# Minibinder variants against 7,8-dihydroneopterin aldolase

The target is 7,8-dihydroneopterin aldolase from Hyphomicrobiales.

Target sequence: MSGRYTITMKNCAFYAYHGVLPEEERMGQRFFVDVTVDVDDAAALADDFTNAVDYGGLYPVVGAVVTERRFQLIEALAAAIAEAVAAYHQAITRVEVAVRKPSVPIPGILDHVEARLVRDVR

Starting binder sequence: ESDLQGFAKLMMRIARESKNAEDAIHYLAKATGVIVDFLEVNNGSDEEYKELGEIYEEFIEVIKEVARAEQ

A model of the two together, with the target as the first chain:
Amino acid sequence: MSGRYTITMKNCAFYAYHGVLPEEERMGQRFFVDVTVDVDDAAALADDFTNAVDYGGLYPVVGAVVTERRFQLIEALAAAIAEAVAAYHQAITRVEVAVRKPSVPIPGILDHVEARLVRDVR
Amino acid sequence: ESDLQGFAKLMMRIARESKNAEDAIHYLAKATGVIVDFLEVNNGSDEEYKELGEIYEEFIEVIKEVARAEQ
């Protein structure tokens, strides 16, 4: 029998240069990321830090994808984050990623565009 | 042409398509936020902050242009 729980890192902010437009690539902007992982293990429920999913270690994994790579599409960025998160710990069974781009160079008024992606790991 | 001015020109071109001054104000305020974030992250020089001031005045002129077109 396994312990099932969810960990969410909400509204993680990174400055990065994603986008199709030259102005986006040159200027950059803040991107906001939500990561939710479903975890199936007993370690955290048994207060076993050594074997539990450590969100302190997961945050820089997300940051590396966002800041060290460049994508034209936030959908592709979300997919790359999900892949890296899925590989982080064997107890992760499902990853949900949302990427928000607050400044969209289109004619229209909106708060942000969000790409949301779900990956079943195991 | 600086990266700030290039971005500002793109945003002003889009803002001119606004149907009213209120929408143009809202759009250009978000664009101003992007420039401020850029300068904070990149330790912007006094010259770059002066350029932001000039860009802001250009944004105001676009807003006035949209307001006049409403009439």

All structures and outcomes here are computed predictions, and none has been confirmed by experiment.

## 1. Binder positions 10 and 40

With alanine in place of Leu10 and arginine in place of Glu40, the design ranks worse than the starting sequence, which remains the parent. Leu10, in helix 1, rests against target Glu23, while Glu40, in helix 2, forms a salt bridge with target Arg30. The variant cannot be placed reliably on the target. Lost packing or charge repulsion could each contribute.

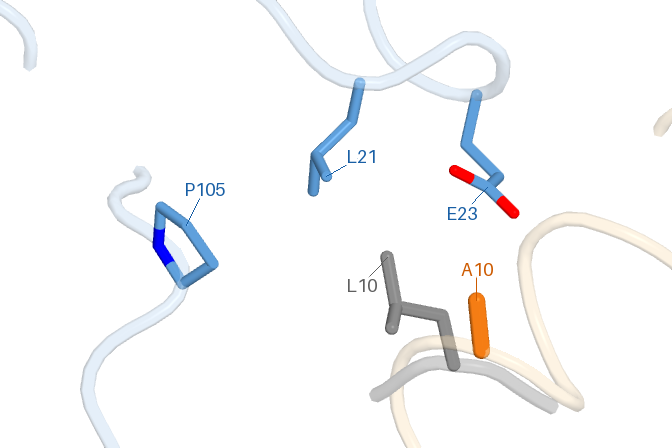
Alanine (new, orange) in place of Leu10 (old, gray), with target Leu21, Glu23 and Pro105 in blue. Here and below, any dashes link polar atoms that lie close in one sampled model; the text counts only contacts that most of the models share.

## 2. Binder position 38

Histidine in place of Phe38 reduces predicted binding, so the parent sequence stays. The phenylalanine, on helix 2, lies against target Met27. In this background the histidine variant has no dependable binding mode, leaving no new contacts to interpret.

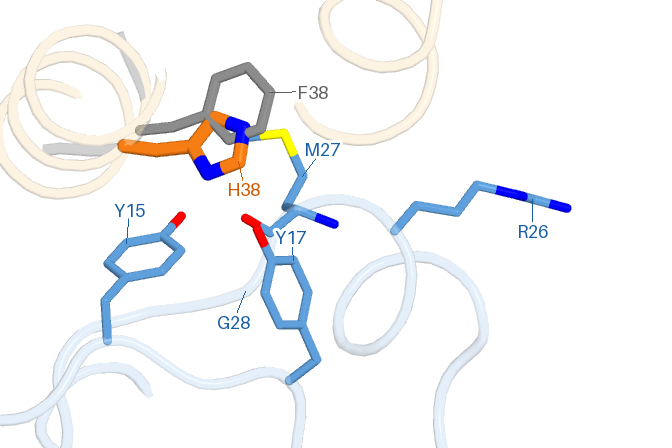
Histidine in place of Phe38, laid onto the parent's pose, with target Tyr15, Arg26 and Met27.

## 3. Binder position 7

Tyrosine in place of Phe7 improves predicted binding and is carried forward. The helix 1 ring still meets target Met27 and now hydrogen-bonds to target Ser103, so the added hydroxyl probably supplies a polar anchor. Elsewhere, binder Tyr27 gains a hydrogen bond to the backbone of target Ile106, and binder Asp37 reaches target Tyr15, while binder Met11 loses target Pro105.

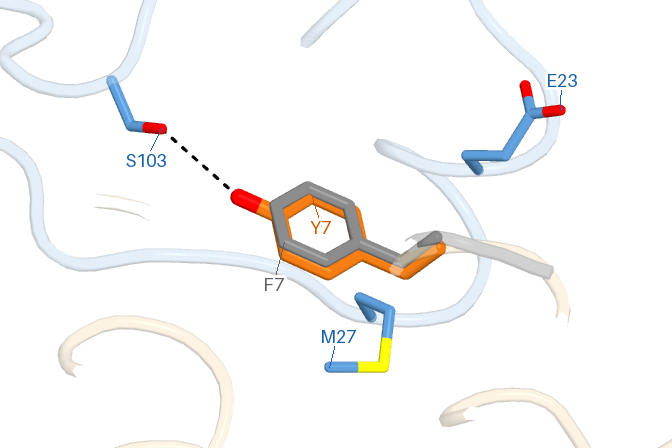
Tyrosine in place of Phe7, with target Glu23, Met27 and Ser103.

## 4. Binder positions 4 and 38

Proline in place of Leu4, together with methionine in place of Phe38, ranks far worse, and neither is kept. In the parent, Leu4 grazes target Met27 and Phe38 packs against it. The variant's position on the target is uncertain. Proline may disturb helix 1, and flexible methionine may substitute poorly for a ring, but the effects cannot be separated.

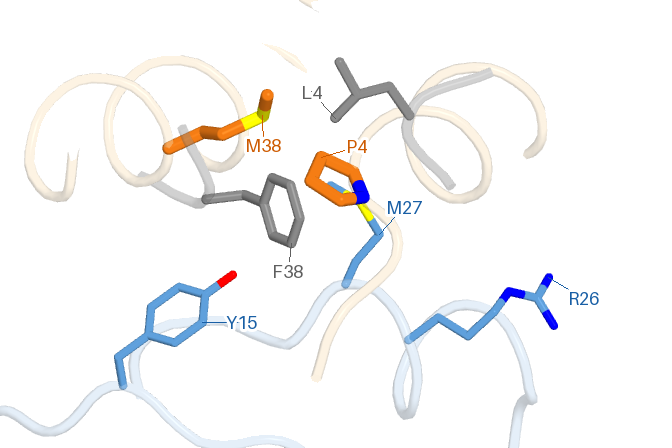
Proline in place of Leu4 and methionine in place of Phe38, laid onto the parent's pose, with target Tyr15, Arg26 and Met27.

## 5. Binder positions 14 and 40

Methionine in place of Ile14 and phenylalanine in place of Glu40 are predicted to destabilize the complex greatly, and both are dropped. Ile14 sits against target Pro105, whereas Glu40 now only brushes target Arg30. No trustworthy structure of the complex emerges. Losing a branched side chain beside the proline, or putting a hydrophobic ring at a polar site, might be responsible.

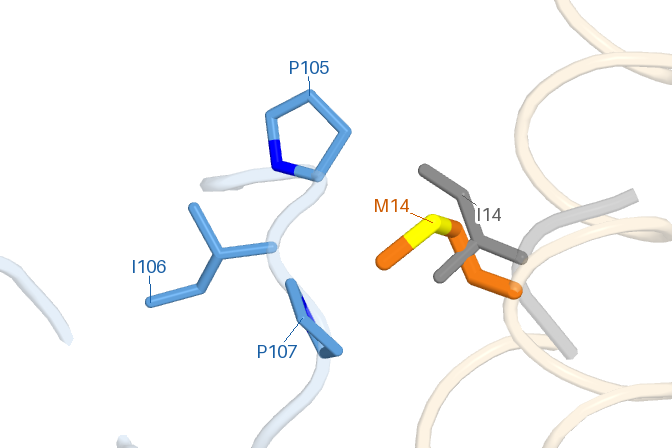
Methionine in place of Ile14, with target Pro105, Ile106 and Pro107.

## 6. Binder position 38

Histidine in place of Phe38, now in a parent carrying Tyr7, ranks better and joins the parent sequence. The imidazole retains the packing against target Met27 and adds hydrogen bonds to that residue's backbone and to target Tyr15, which a phenyl ring cannot make. Binder Met11 also regains target Pro105.

The same mutation ranks worse in design 2, and the backgrounds differ only at position 7. Tyr7 plausibly holds the binder where histidine can reach its polar partners.

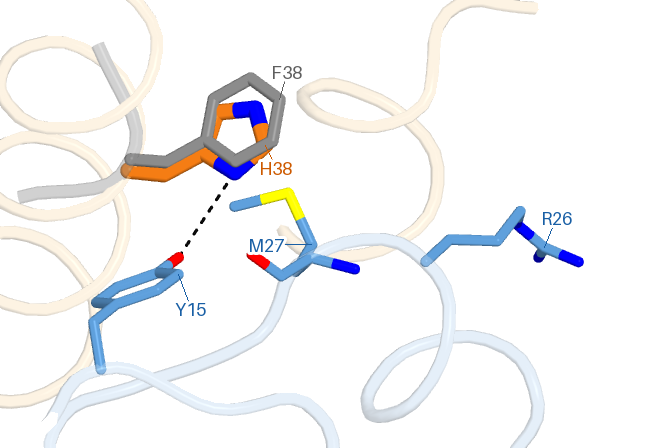
Histidine in place of Phe38, with target Tyr15, Arg26 and Met27.

## 7. Binder positions 27 and 43

With valine in place of Tyr27 and glycine in place of Asn43, predicted binding is improved, and both mutations are retained. Tyr27, on helix 2, only skims target Ile106, Gly108 and Ile109, whereas the smaller valine settles against target Pro107. Loop position 43 makes no lasting target contact before or after.

Binder Ile14, Glu17 and Glu22 gain contacts with target Ile106, Pro107 and Ile109 respectively, while binder Asp37 loses target Tyr15. Removing the bulky ring may let this target loop sit closer, although glycine's backbone freedom could also matter.

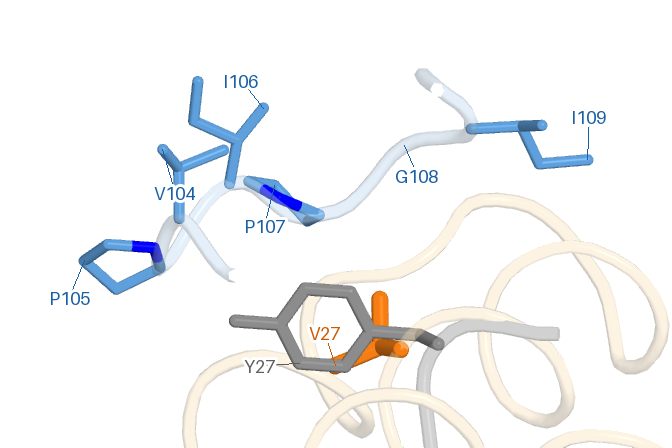
Valine in place of Tyr27, with target residues Val104 through Ile109.

## 8. Binder positions 17 and 23

Arginine in place of Glu17 and valine in place of Asp23 are predicted to stabilize the complex, giving a new parent sequence. Val23 keeps the aspartate's contacts with target Gly108 and Ile109 and adds target Pro107. Glu17 touches that proline, but Arg17 has no consistent partner. Binder Ser18 gains target Pro107 as binder Val27 loses it, and binder Lys30 gains packing against target Pro102.

A nonpolar side chain at position 23 likely suits this hydrophobic loop better than a carboxylate, though neither mutation is tested alone.

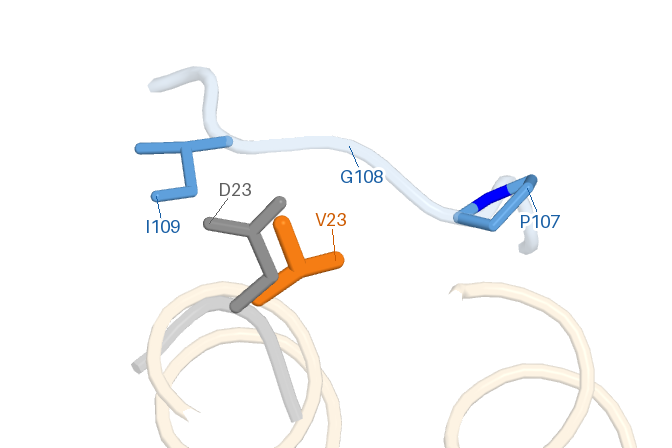
Valine in place of Asp23, with target Pro107, Gly108 and Ile109.

## 9. Binder positions 38 and 40

The design with arginine in place of His38 and isoleucine in place of Glu40 ranks far worse and is set aside. Arg38 packs against target Tyr15 and Met27 and hydrogen-bonds to the target backbone at Arg26 and Met27, but lacks histidine's hydrogen bond to Tyr15. Ile40 gives up a marginal contact with target Arg30.

Binder Val34 and Ile35 gain target Met27, and binder Asp37 gains target Tyr15, yet binder Asp3 loses its salt bridge to target Arg26. The lost polar interactions may outweigh the extra packing.

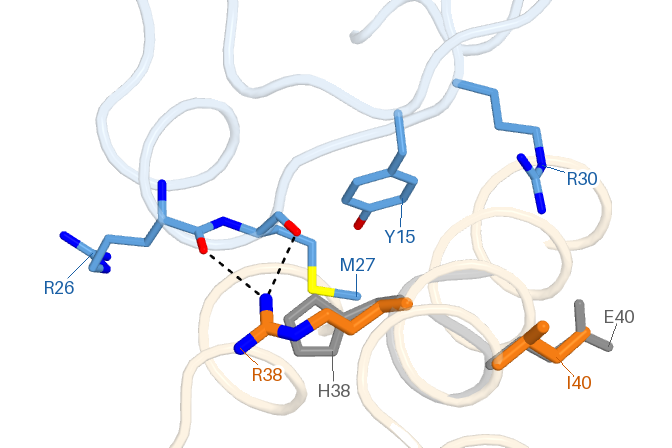
Arginine in place of His38 and isoleucine in place of Glu40, with target Tyr15, Arg26, Met27 and Arg30.

## 10. Binder position 23

Isoleucine in place of Val23 leaves predicted binding essentially unchanged, and the parent keeps valine. Both branched side chains cover target Pro107, Gly108 and Ile109, so the extra carbon appears to be tolerated without adding anything.

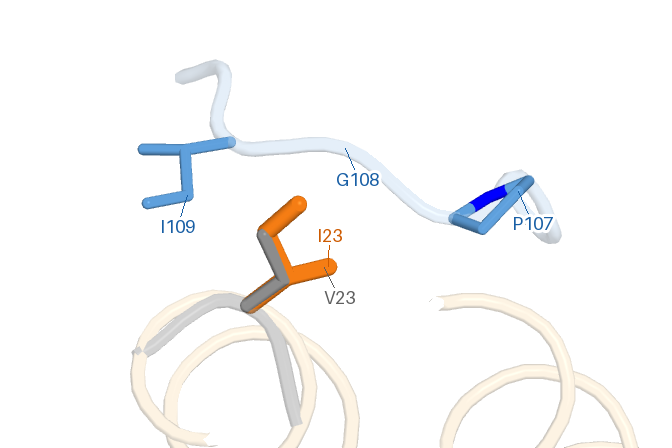
Isoleucine in place of Val23, with target Pro107, Gly108 and Ile109.

## 11. Binder position 22

Proline in place of Glu22 sharply reduces predicted binding and is not adopted. Glutamate lies along target Ile109, which proline scarcely reaches. Binder Lys30 also loses its packing against target Pro102, although binder Ile35 gains target Met27. Proline's short, rigid ring may both weaken the local contact and shift the start of helix 2.

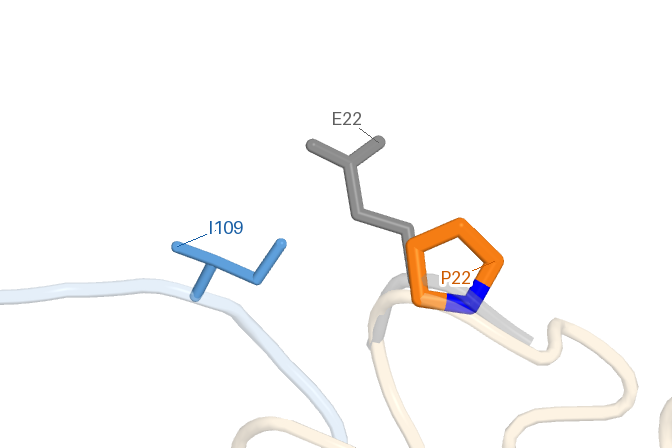
Proline in place of Glu22, with target Ile109.

## 12. Binder position 30

With leucine in place of Lys30, the complex is predicted to be strongly destabilized, so lysine stays. Its amine hydrogen-bonds to the target backbone at Pro102 and Asp111. Leucine, shorter and without a side-chain donor, makes only glancing contact with target Pro102, Ser103 and Val104.

The hydrogen bonds from binder Tyr7 to target Ser103 and from binder His26 to the backbone of target Leu110 also disappear, suggesting that Lys30 supports a wider polar network.

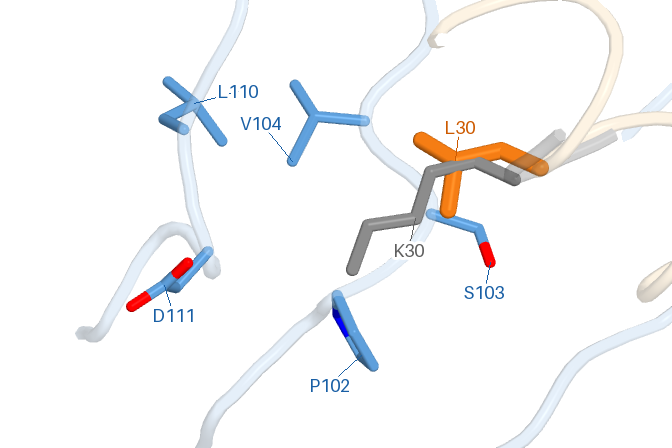
Leucine in place of Lys30, with target Pro102, Ser103, Val104, Leu110 and Asp111.

## 13. Binder position 37

Proline in place of Asp37 ranks worse, and the parent sequence stands. Aspartate packs against target Arg30 and forms a salt bridge with it, while proline hardly contacts that arginine or target Tyr15. Binder Val34 gains target Met27, which apparently cannot offset the missing charge pair and possible strain in helix 2.

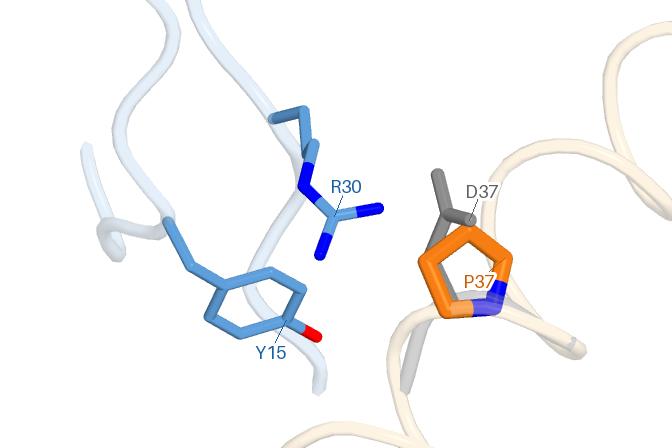
Proline in place of Asp37, with target Tyr15 and Arg30.

## 14. Binder positions 22 and 23

Combining proline in place of Glu22 with isoleucine in place of Val23 greatly reduces predicted binding, and the pair is discarded. Ile23 preserves valine's contacts with target Pro107, Gly108 and Ile109, but Pro22 again loses most of the contact with Ile109. Designs 10 and 11 isolate these mutations and point to proline as the cause.

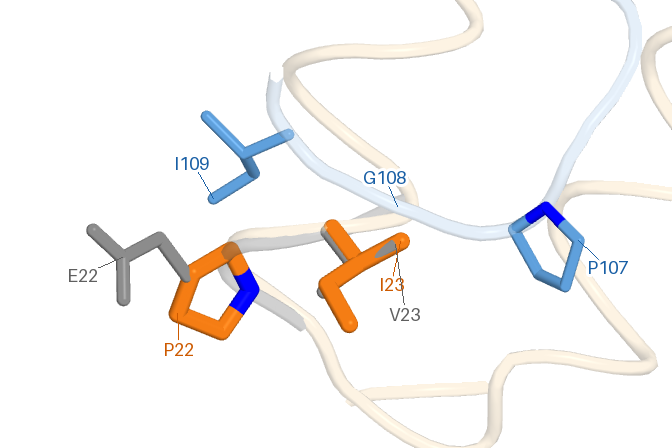
Proline in place of Glu22 and isoleucine in place of Val23, with target Pro107, Gly108 and Ile109.

## 15. Binder position 18

Valine in place of Ser18 ranks about level with the parent, which retains serine. Either residue touches target Pro107 from helix 1, and in the variant binder Arg17 touches it too. This proline may already be covered well enough that more nonpolar surface adds little.

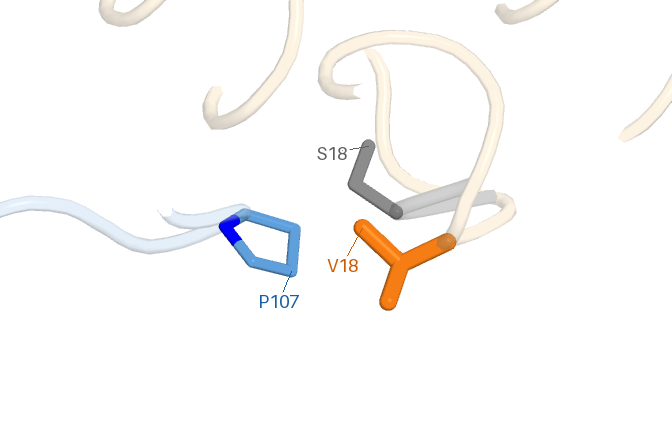
Valine in place of Ser18, with target Pro107.

## 16. Binder positions 7 and 26

With valine in place of Tyr7 and methionine in place of His26, the design ranks far worse and is not carried forward. Tyr7 contacts target Met27 and hydrogen-bonds to target Ser103. His26 rests on target Ile109 and hydrogen-bonds to the backbone of target Leu110. The variant has no reliable placement. Neither replacement is suited to those hydrogen bonds, so either could contribute.

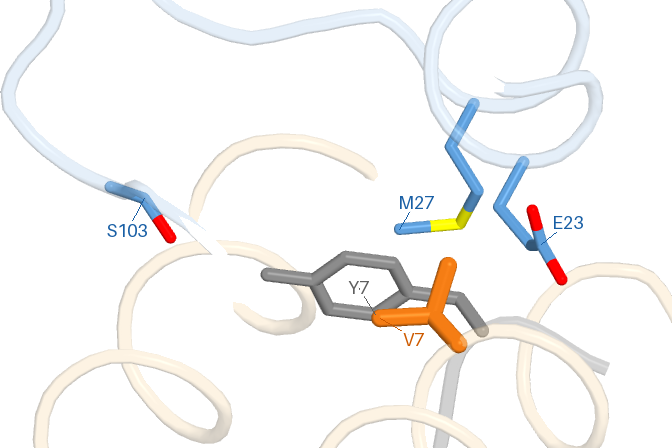
Valine in place of Tyr7, with target Glu23, Met27 and Ser103.

## The best-ranked design

Design 8 is the best overall and ranks far better than the starting sequence. It carries Tyr7, Arg17, Val23, Val27, His38 and Gly43, and its interface is predicted with confidence.

Final binder sequence: ESDLQGYAKLMMRIARRSKNAEVAIHVLAKATGVIVDHLEVNGGSDEEYKELGEIYEEFIEVIKEVARAEQ

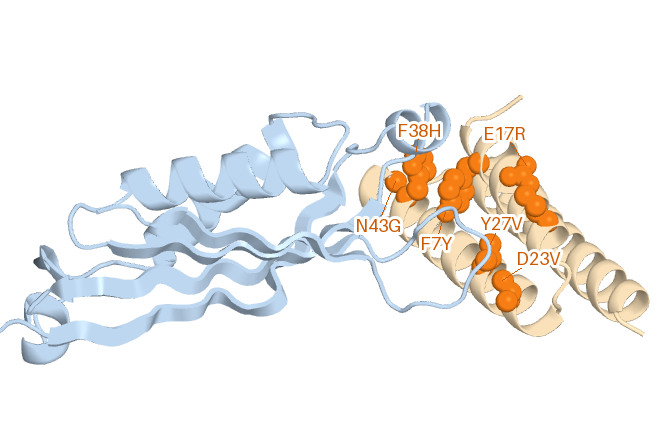
The whole final complex, with the target pale blue, the binder pale orange and the side chains that differ from the start as orange spheres.

## What the predictions favor

The predictions favor binder side chains that both pack and hydrogen-bond. These are tyrosine at position 7 for target Met27 and Ser103, lysine at 30 for the target backbone at Pro102 and Asp111, and histidine at 38 for target Tyr15 and Met27. That histidine helps only in the background containing Tyr7. Binder His26 makes similar contacts with target Ile109 and Leu110, though it is never changed alone.

The target loop from Pro105 to Ile109 appears to prefer compact nonpolar partners, such as isoleucine at binder position 14 and valine or isoleucine at 23. Valine at 27 is favored as part of a paired change, and binder Glu22 adds packing against target Ile109. Acidic residues at binder positions 3 and 37 complement target Arg26 and Arg30.

The predictions argue against proline at binder positions 22 and 37, and against exchanging the hydrogen-bonding anchors for purely nonpolar residues. Binder Leu4, Leu10, Ile14 and Glu40 are safest left alone, although that evidence comes only from paired mutations.